# Substitutions in a nanobody against a DUF2922 domain-containing protein

The target, a DUF2922 domain-containing protein from Bacilli: MKEVLQLSFLTSASKAVHLQIQNPKQPVDPVAVNAAMDAIVGSDIFLFPTGRIIKKVAAKVNTSDTSILTLP

The starting nanobody, numbered sequentially along its chain: QVQLQESGGGLVQAGGSLRLSCAASERTISSYSTGWFRQAPGREREFLAQIIGPIGFLYYAESVKDRTTISRDNAKNTVYLEMNNLNADDTGIYFCAASRRPNRALGDEDDYWGQGTQVTVSS

Co-folded model of the target and the binder:
């Protein structure tokens, strides 16, 4: 099983930016994620081509799994 | 002061994959923001992917995020780029870049840049 935590923010040019963490520590705690995103917005230390991070938008955990089918 | 050396380029068939390496001269690559760009003939340099700072947030260009993976091996002081489903538009010179300012997008002229490695995709 492969998991990616994606944190999405809005920049000052009103463009989305997505930051990803591979294989986040389980279980993914929504309260801790929300607090981390607030800290990222409040710190104002990230700079992207479309500007500074100004607003959190979403957090997603994408999971993928592969099962081998046994053919009769 | 950091020197970057790309390797892993060459000729690849369409539909194939590439895996590039960027070895850094300083042993603390995790203190840098490190990433990859490419430049096709006659086109401007294009951002592909970046690992941001010691935490290692991954940041991808939207155009390639579905088929691109950036990773870092701190023990080997090396950053990797993997890209799948290559086509002719992926031909170009691939550059590794690094900045001591770990919380910003790469691409500035004062970033550290490697000399580049050629990737050619044939059908």
């Amino acid at each position: 099983m492969k998991e990616v935590l994606q944190l999405s923010f809005l920049t000052s040019a009103s463009k989305a930016v997505h930051l990803q963490i591979q294989n986040p520590k389980q279980p993914v705690d929504p309260v801790a994620v929300n607090a981390a995103m607030d800290a990222i917005v409040g710190s104002d230390i990230f700079l992207f081509p479309t500007g500074r991070i100004i607003k959190k938008v979403a957090a997603k955990v994408n999971t993928s799994d592969t099962s081998i089918l046994t053919l009769p | 002061q950091v020197q970057l050396q790309e390797s892993g380029g060459g000729l690849v068939q369409a539909g194939g994959s590439l895996r590039l390496s960027c070895a850094a001269s300083e042993r603390t690559i995790s203190s840098y923001s490190t990433g990859w760009f490419r430049q096709a003939p006659g086109r401007e340099r294009e951002f592909l992917a970046q690992i941001i700072g010691p935490i290692g947030f991954l940041y991808y260009a939207e155009s390639v995020k579905d088929r691109t993976t950036i990773s870092r091996d701190n023990a080997k002081n090396t950053v990797y780029l993997e890209m799948n489903n290559l086509n002719a538009d992926d031909t170009g010179i691939y550059f590794c870049a690094a900045s001591r300012r770990p919380n910003r997008a790469l691409g500035d002229e004062d970033d550290y840049w490697g000399q580049g490695t050629q990737v050619t995709v044939s059908s």

All structures here, and all verdicts on whether binding rises, falls or holds, are computed rather than measured.

## I52M

The binder's I52, in the CDR2 loop, rests against target F46 and F48. Which way does binding move with I52M?

Predicted binding improves greatly, and this candidate becomes the baseline, the design to beat. M52 touches the same two rings, so its flexible, unbranched side chain probably just fits them better.

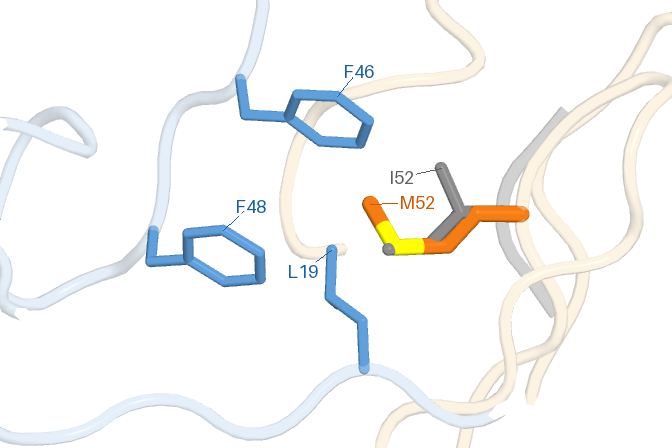
I52M beside target L19, F46 and F48, with the old side chain gray, the new one orange and target residues blue. Each close-up shows one of several predicted models, with close polar atoms joined by dashes; the description keeps to bonds found in a majority of the models.

## G56A, L58G, Y59L and R104H

Binder G56 grazes target Q20, while L58 packs against Q20 and shares a backbone hydrogen bond with it. Binder Y59 meets target V17 and F48, and R104 meets target L47. Do these substitutions weaken or strengthen the grip?

They weaken the predicted grip sharply, and the baseline stays. No reliable bound arrangement emerges. Removing the L58 side chain could cost packing and loosen the backbone, but no substitution can be singled out.

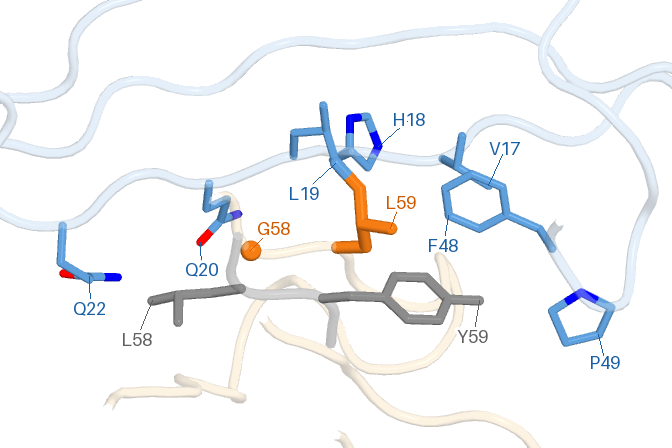
Y59L and L58G near target V17, Q20, Q22 and F48.

## M52I, N103G, A105L and D111Y

Binder M52 touches target F46 and F48. In CDR3, N103 lies against target I45 and F46, A105 against target F48 and P49, and both form backbone hydrogen bonds with target L47. Binder D111 has no lasting contact. Does this set hurt binding?

Yes, modelled binding suffers badly, and the set is dropped. I52 reaches only F46, G103 merely brushes F46 and L47, and neither L105 nor Y111 engages the target. Losing both backbone bonds probably contributes.

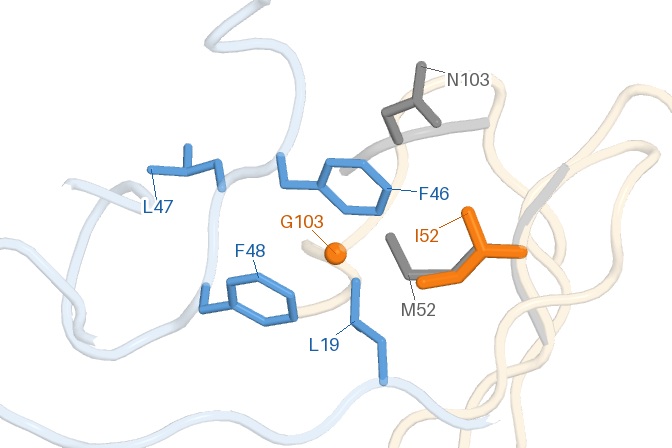
N103G and M52I near target F46, L47 and F48, with the old binder laid onto the new pose.

## L58F

Binder L58 holds target Q20 through packing and a backbone hydrogen bond. How does the L58F candidate bind compared with the baseline?

It is predicted to bind far more weakly and is set aside. It has no dependable position on the target. One inference is that a rigid ring fits poorly where the two backbones must come together.

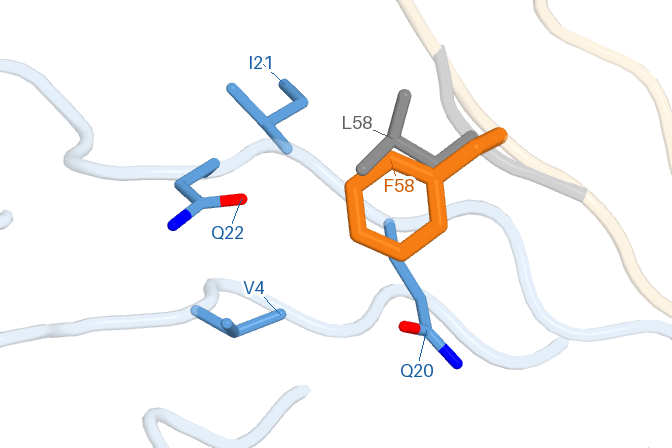
L58F beside target Q20, I21 and Q22.

## S31T, M52I, I55P and S99G

Of these binder residues, only M52 steadily touches the target, at F46 and F48. Is the combination a gain or a loss?

Seemingly a large loss in computed binding, so the baseline stands. I52 still meets both rings, and the other three remain out of contact. Undoing the helpful I52M is a likely cause, though proline and glycine may also disturb the loops.

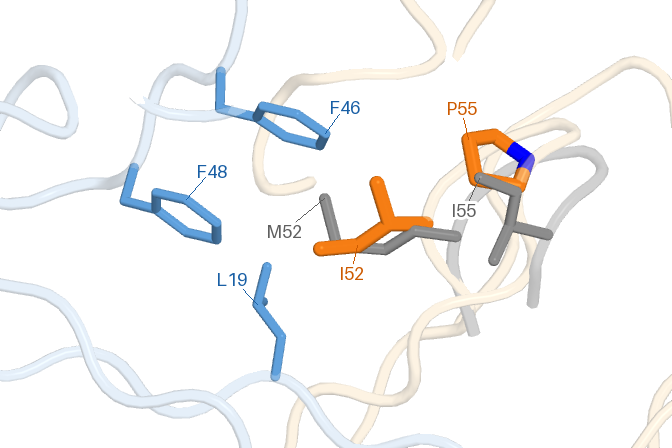
M52I and I55P, shown with target L19, F46 and F48.

## F57E, L58S, Y59L and R104M

Binder F57 nestles among target L19, I21 and F46. Its neighbor L58 pairs with target Q20, Y59 covers target V17 and F48, and R104 leans on target L47. In which direction do these substitutions send binding?

Steeply downward in the prediction, and none is kept. The complex is too uncertain to assign contacts. A plausible reading is that CDR2 gives up too much nonpolar surface while bringing a charge to an oily patch.

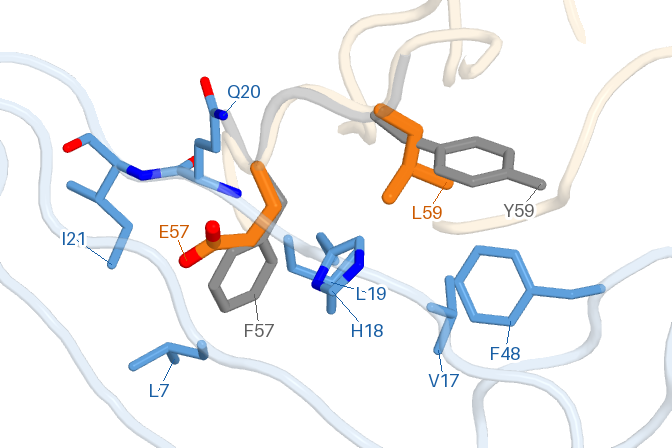
F57E and Y59L, overlaid on the baseline pose, near target V17, L19, I21 and F48.

## G56R, L58F, N103L and A105T

Binder G56 skims target Q20, to which L58 is hydrogen-bonded. Binder N103 and A105 both bond to the backbone of target L47 and together cover target I45, F46, F48 and P49. Does this candidate tighten or loosen the hold?

The modelled hold is much looser, with no trustworthy placement, and the baseline is unchanged. L58F does similar damage alone, so little can be learned about the other three.

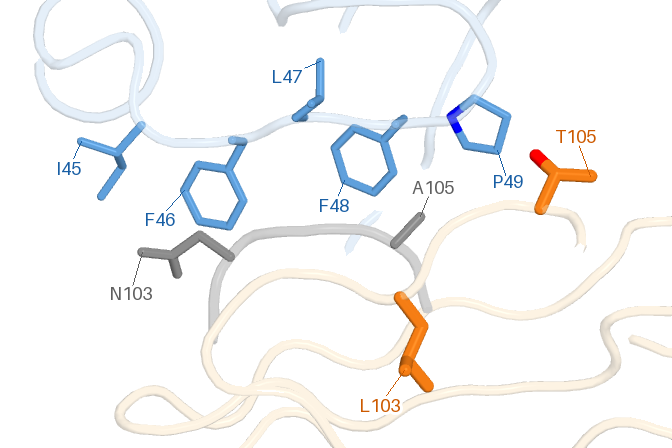
A105T and N103L, overlaid on the baseline pose, along target I45 to P49.

## F57E

The ring of binder F57 contacts target L19, I21 and F46. Does a glutamate here, on its own, hurt binding?

Yes, predicted binding suffers severely, and F57 stays. The candidate finds no convincing pose. These hydrophobic partners offer a carboxylate nothing to replace the water it would shed, which likely explains the loss.

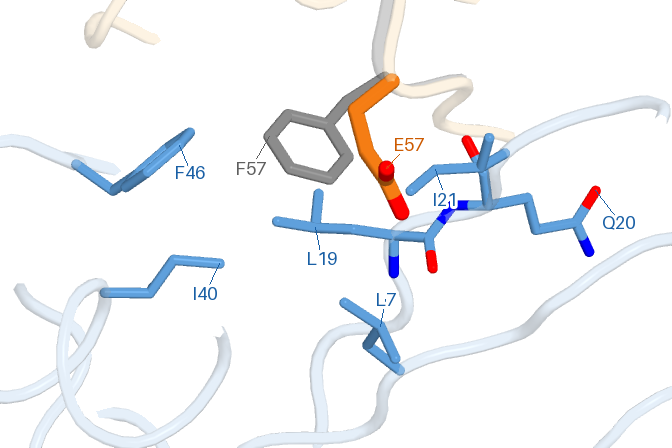
F57E, overlaid on the baseline pose, among target L19, I21, I40 and F46.

## F57W and L58K

Binder F57 sits against target L19, I21 and F46, while L58 packs on and bonds to target Q20. How does binding with this pair compare with the baseline?

It is expected to be weaker, so the pair is not adopted. W57 keeps the old partners and adds target L7 and Q20. K58 retains the backbone bond but trades Q20 packing for a hydrogen bond to target Q22, and binder E62 gains one to target H18. The added contacts do not explain the decline; a crowded indole or the lost leucine packing might.

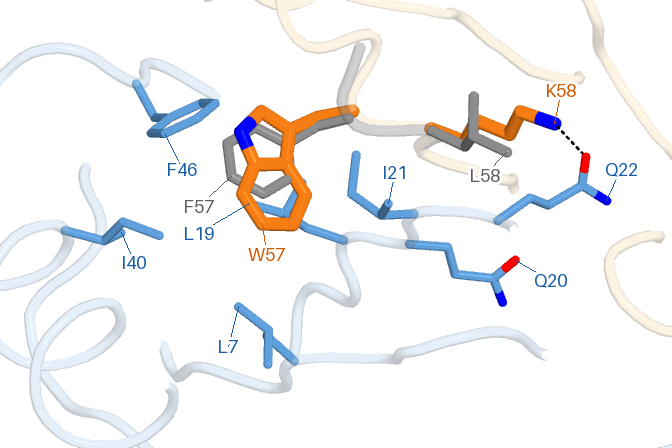
F57W and L58K with target L7, L19, Q20, I21, Q22 and F46.

## F57Y, L58F, Y59M and N103S

In the binder's CDR2, F57 touches target L19, I21 and F46, L58 pairs with Q20, and Y59 meets V17 and F48. Binder N103 contacts target I45 and F46 and bonds to L47. Does binding gain or lose?

It appears to lose heavily in the computation, and the candidate is discarded. No clear binding mode remains. L58F could be enough to account for that, leaving the other substitutions unjudged.

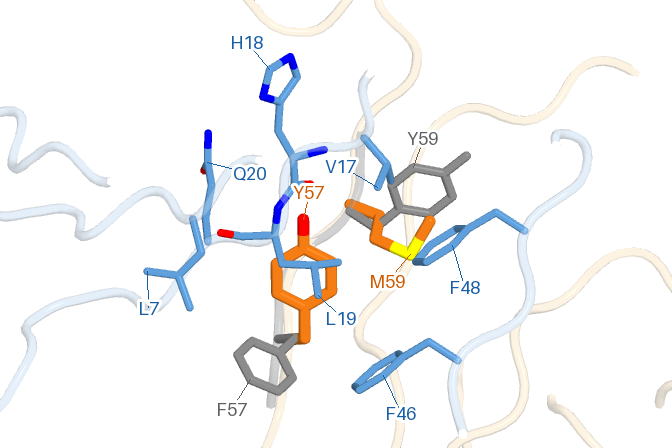
F57Y and Y59M, overlaid on the baseline pose, near target V17, L19, F46 and F48.

## N103R

Binder N103 packs against target I45 and F46, with a backbone bond to target L47. Which way does arginine shift binding?

Predicted binding deteriorates, and the baseline holds. R103 preserves these contacts, although binder Y59 slips off target V17. A positive charge may be unwelcome beside the two nonpolar side chains.

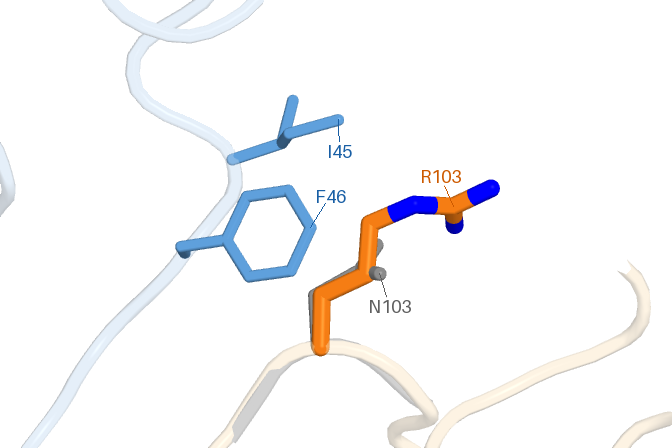
N103R beside target I45 and F46.

## I29V, S31T, S99D and N103Y

Binder I29, S31 and S99 make no persistent target contact, whereas N103 lies on target I45 and F46 and bonds to L47. Do these substitutions weaken or strengthen the grip?

They strengthen the predicted grip, and all four enter the baseline. Y103 keeps the same partners, the other three stay off the interface, and binder M52 loses touch with target F46. An aromatic ring may suit I45 and F46 better than an amide does, but the credit belongs to the group.

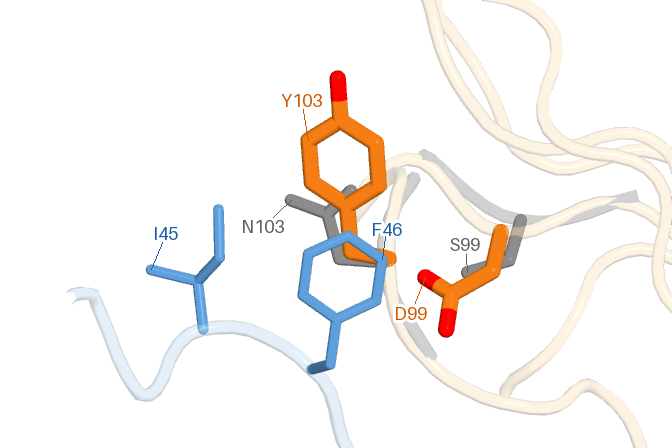
N103Y and S99D, shown with target I45 and F46.

## V29I, M52I, D99G and Y103G

Binder M52 now touches target F48, and Y103 covers target I45 and F46 while bonding to L47. Binder V29 and D99 have no regular target partners. Does this combination harm binding?

Yes, computed binding falls a long way, and the baseline is retained. I52 still reaches F48, and G103 keeps the backbone bond but loses the packing. The missing ring and the return to isoleucine probably both matter.

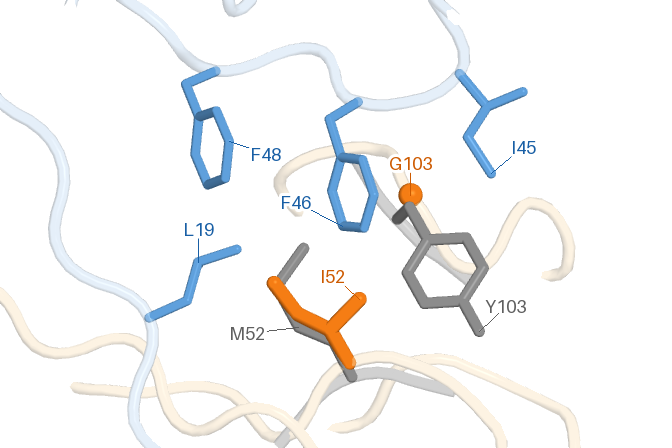
Y103G and M52I near target I45, F46 and F48.

## T28I

Binder T28, in CDR1, has no stable contact with the target. How does the T28I candidate bind relative to the baseline?

It is predicted to bind about as well, and T28 is kept. I28 finds no target partner either, which fits the neutral result.

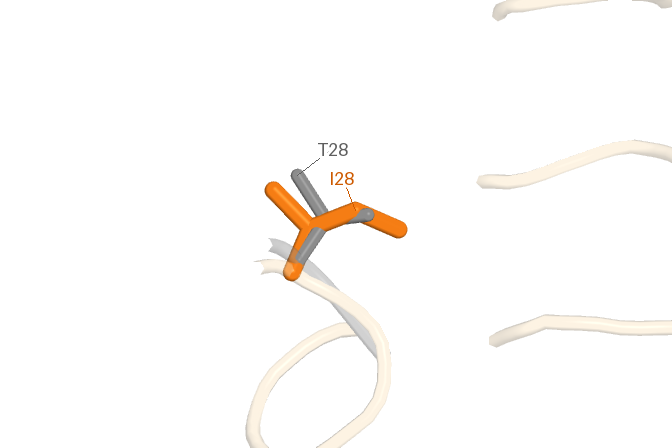
T28I, with no target residue near enough to draw.

## F57V

In the current baseline, binder F57 spans target L19, I21, I40 and F46. Is valine a gain or a loss here?

Seemingly a major loss in modelled binding, so F57 remains. V57 reaches only L19. Nearby, binder M52 switches from target F48 to F46, and Y59 picks up target L19. Valine is hydrophobic but apparently too short to fill the site.

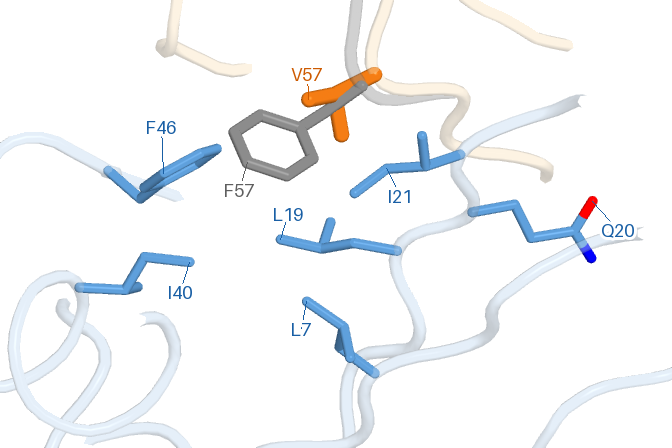
F57V among target L19, I21, I40 and F46.

## S33A and I55E

Neither S33 in the binder's CDR1 nor I55 in its CDR2 consistently touches the target. In which direction, if any, does this pair move binding?

Upward: predicted binding improves, and both substitutions join the baseline. Neither new residue contacts the target steadily, but binder M52 regains target F46. A subtle adjustment of the loops is possible, though the contacts establish neither the cause nor which substitution is responsible.

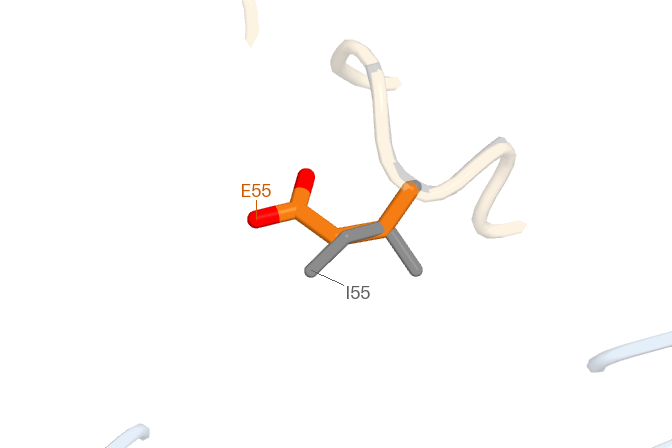
I55E, with no target residue close enough to show.

## Y103W and R104L

Binder Y103 rests on target I45 and F46 and bonds to target L47, against which R104 packs. Do these substitutions hurt binding?

Yes, binding is expected to suffer greatly, and both are rejected. W103 and L104 keep the same partners, while binder F57 loses target I40. That hardly explains so large a drop. The bulkier ring may shift the binder, or arginine's length or charge may matter.

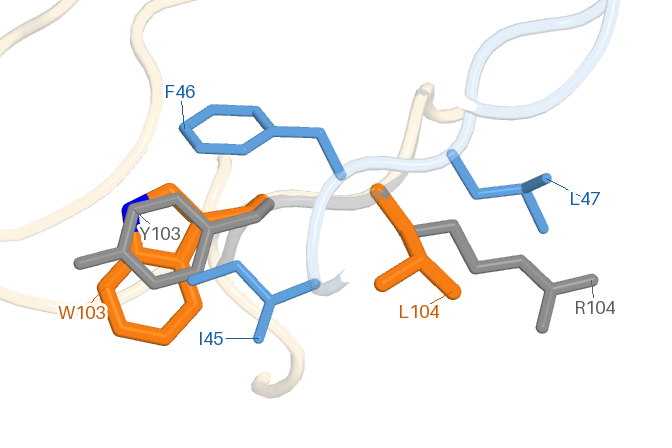
Y103W and R104L beside target I45, F46 and L47.

## Y59S and R104V

Binder Y59 lies against target F48, and R104 against target L47. How does this candidate bind compared with the baseline?

Much more weakly, by prediction, so it is not carried forward. S59 only grazes target H18 and F48, while V104 still contacts L47. Lost aromatic packing is a likely contributor, but its effect cannot be separated from that of removing arginine.

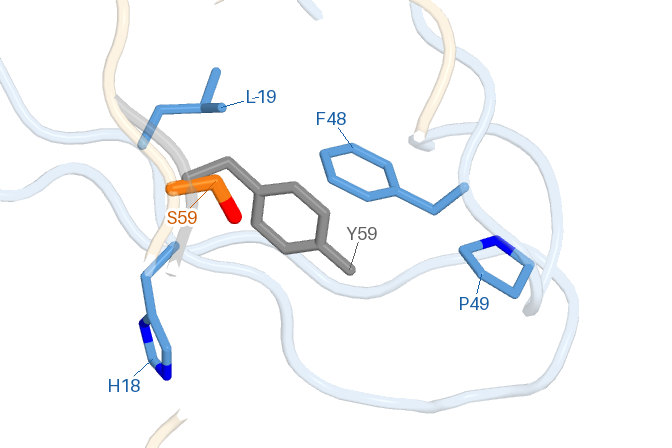
Y59S near target H18, L19, F48 and P49.

## The resulting design

The best design overall carries I29V, S31T, S33A, I52M, I55E, S99D and N103Y. It is predicted to bind far better than the starting nanobody, and its interface is modelled with confidence.

Its sequence: QVQLQESGGGLVQAGGSLRLSCAASERTVSTYATGWFRQAPGREREFLAQIMGPEGFLYYAESVKDRTTISRDNAKNTVYLEMNNLNADDTGIYFCAADRRPYRALGDEDDYWGQGTQVTVSS

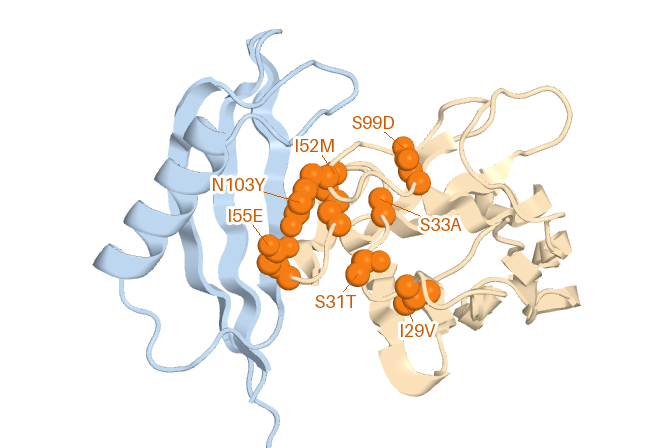
The whole final complex, with the target pale blue, the binder pale orange and the side chains that differ from the start as orange spheres.

## What this target wants from a binder

The predictions favor hydrophobic packing anchored by backbone hydrogen bonds, from binder L58 to target Q20 and from binder Y103 and A105 to target L47.

In CDR2, they favor a flexible methionine at 52 against target F46 and F48, and phenylalanine at 57 across target L19, I21, I40 and F46. Leucine suits position 58 beside target Q20 and Q22, with the binder's framework Y60 also resting on Q20. Single substitutions argue against isoleucine at 52, glutamate or valine at 57, and phenylalanine at 58. Keeping the ring of Y59 on target F48 also looks preferable, though it is only ever changed in combination.

In CDR3, the favored design places tyrosine at 103 over target I45 and F46, arginine at 104 along target L47, and a small alanine at 105 against target F48 and P49. Arginine at 103 lowers predicted binding by itself. Glycine or tryptophan there, replacements for R104 and larger residues at 105 all appear in losing combinations, so those warnings are less certain.

Positions outside the interface may help too, as S33A and I55E do together, while extra contacts alone do not guarantee tighter predicted binding.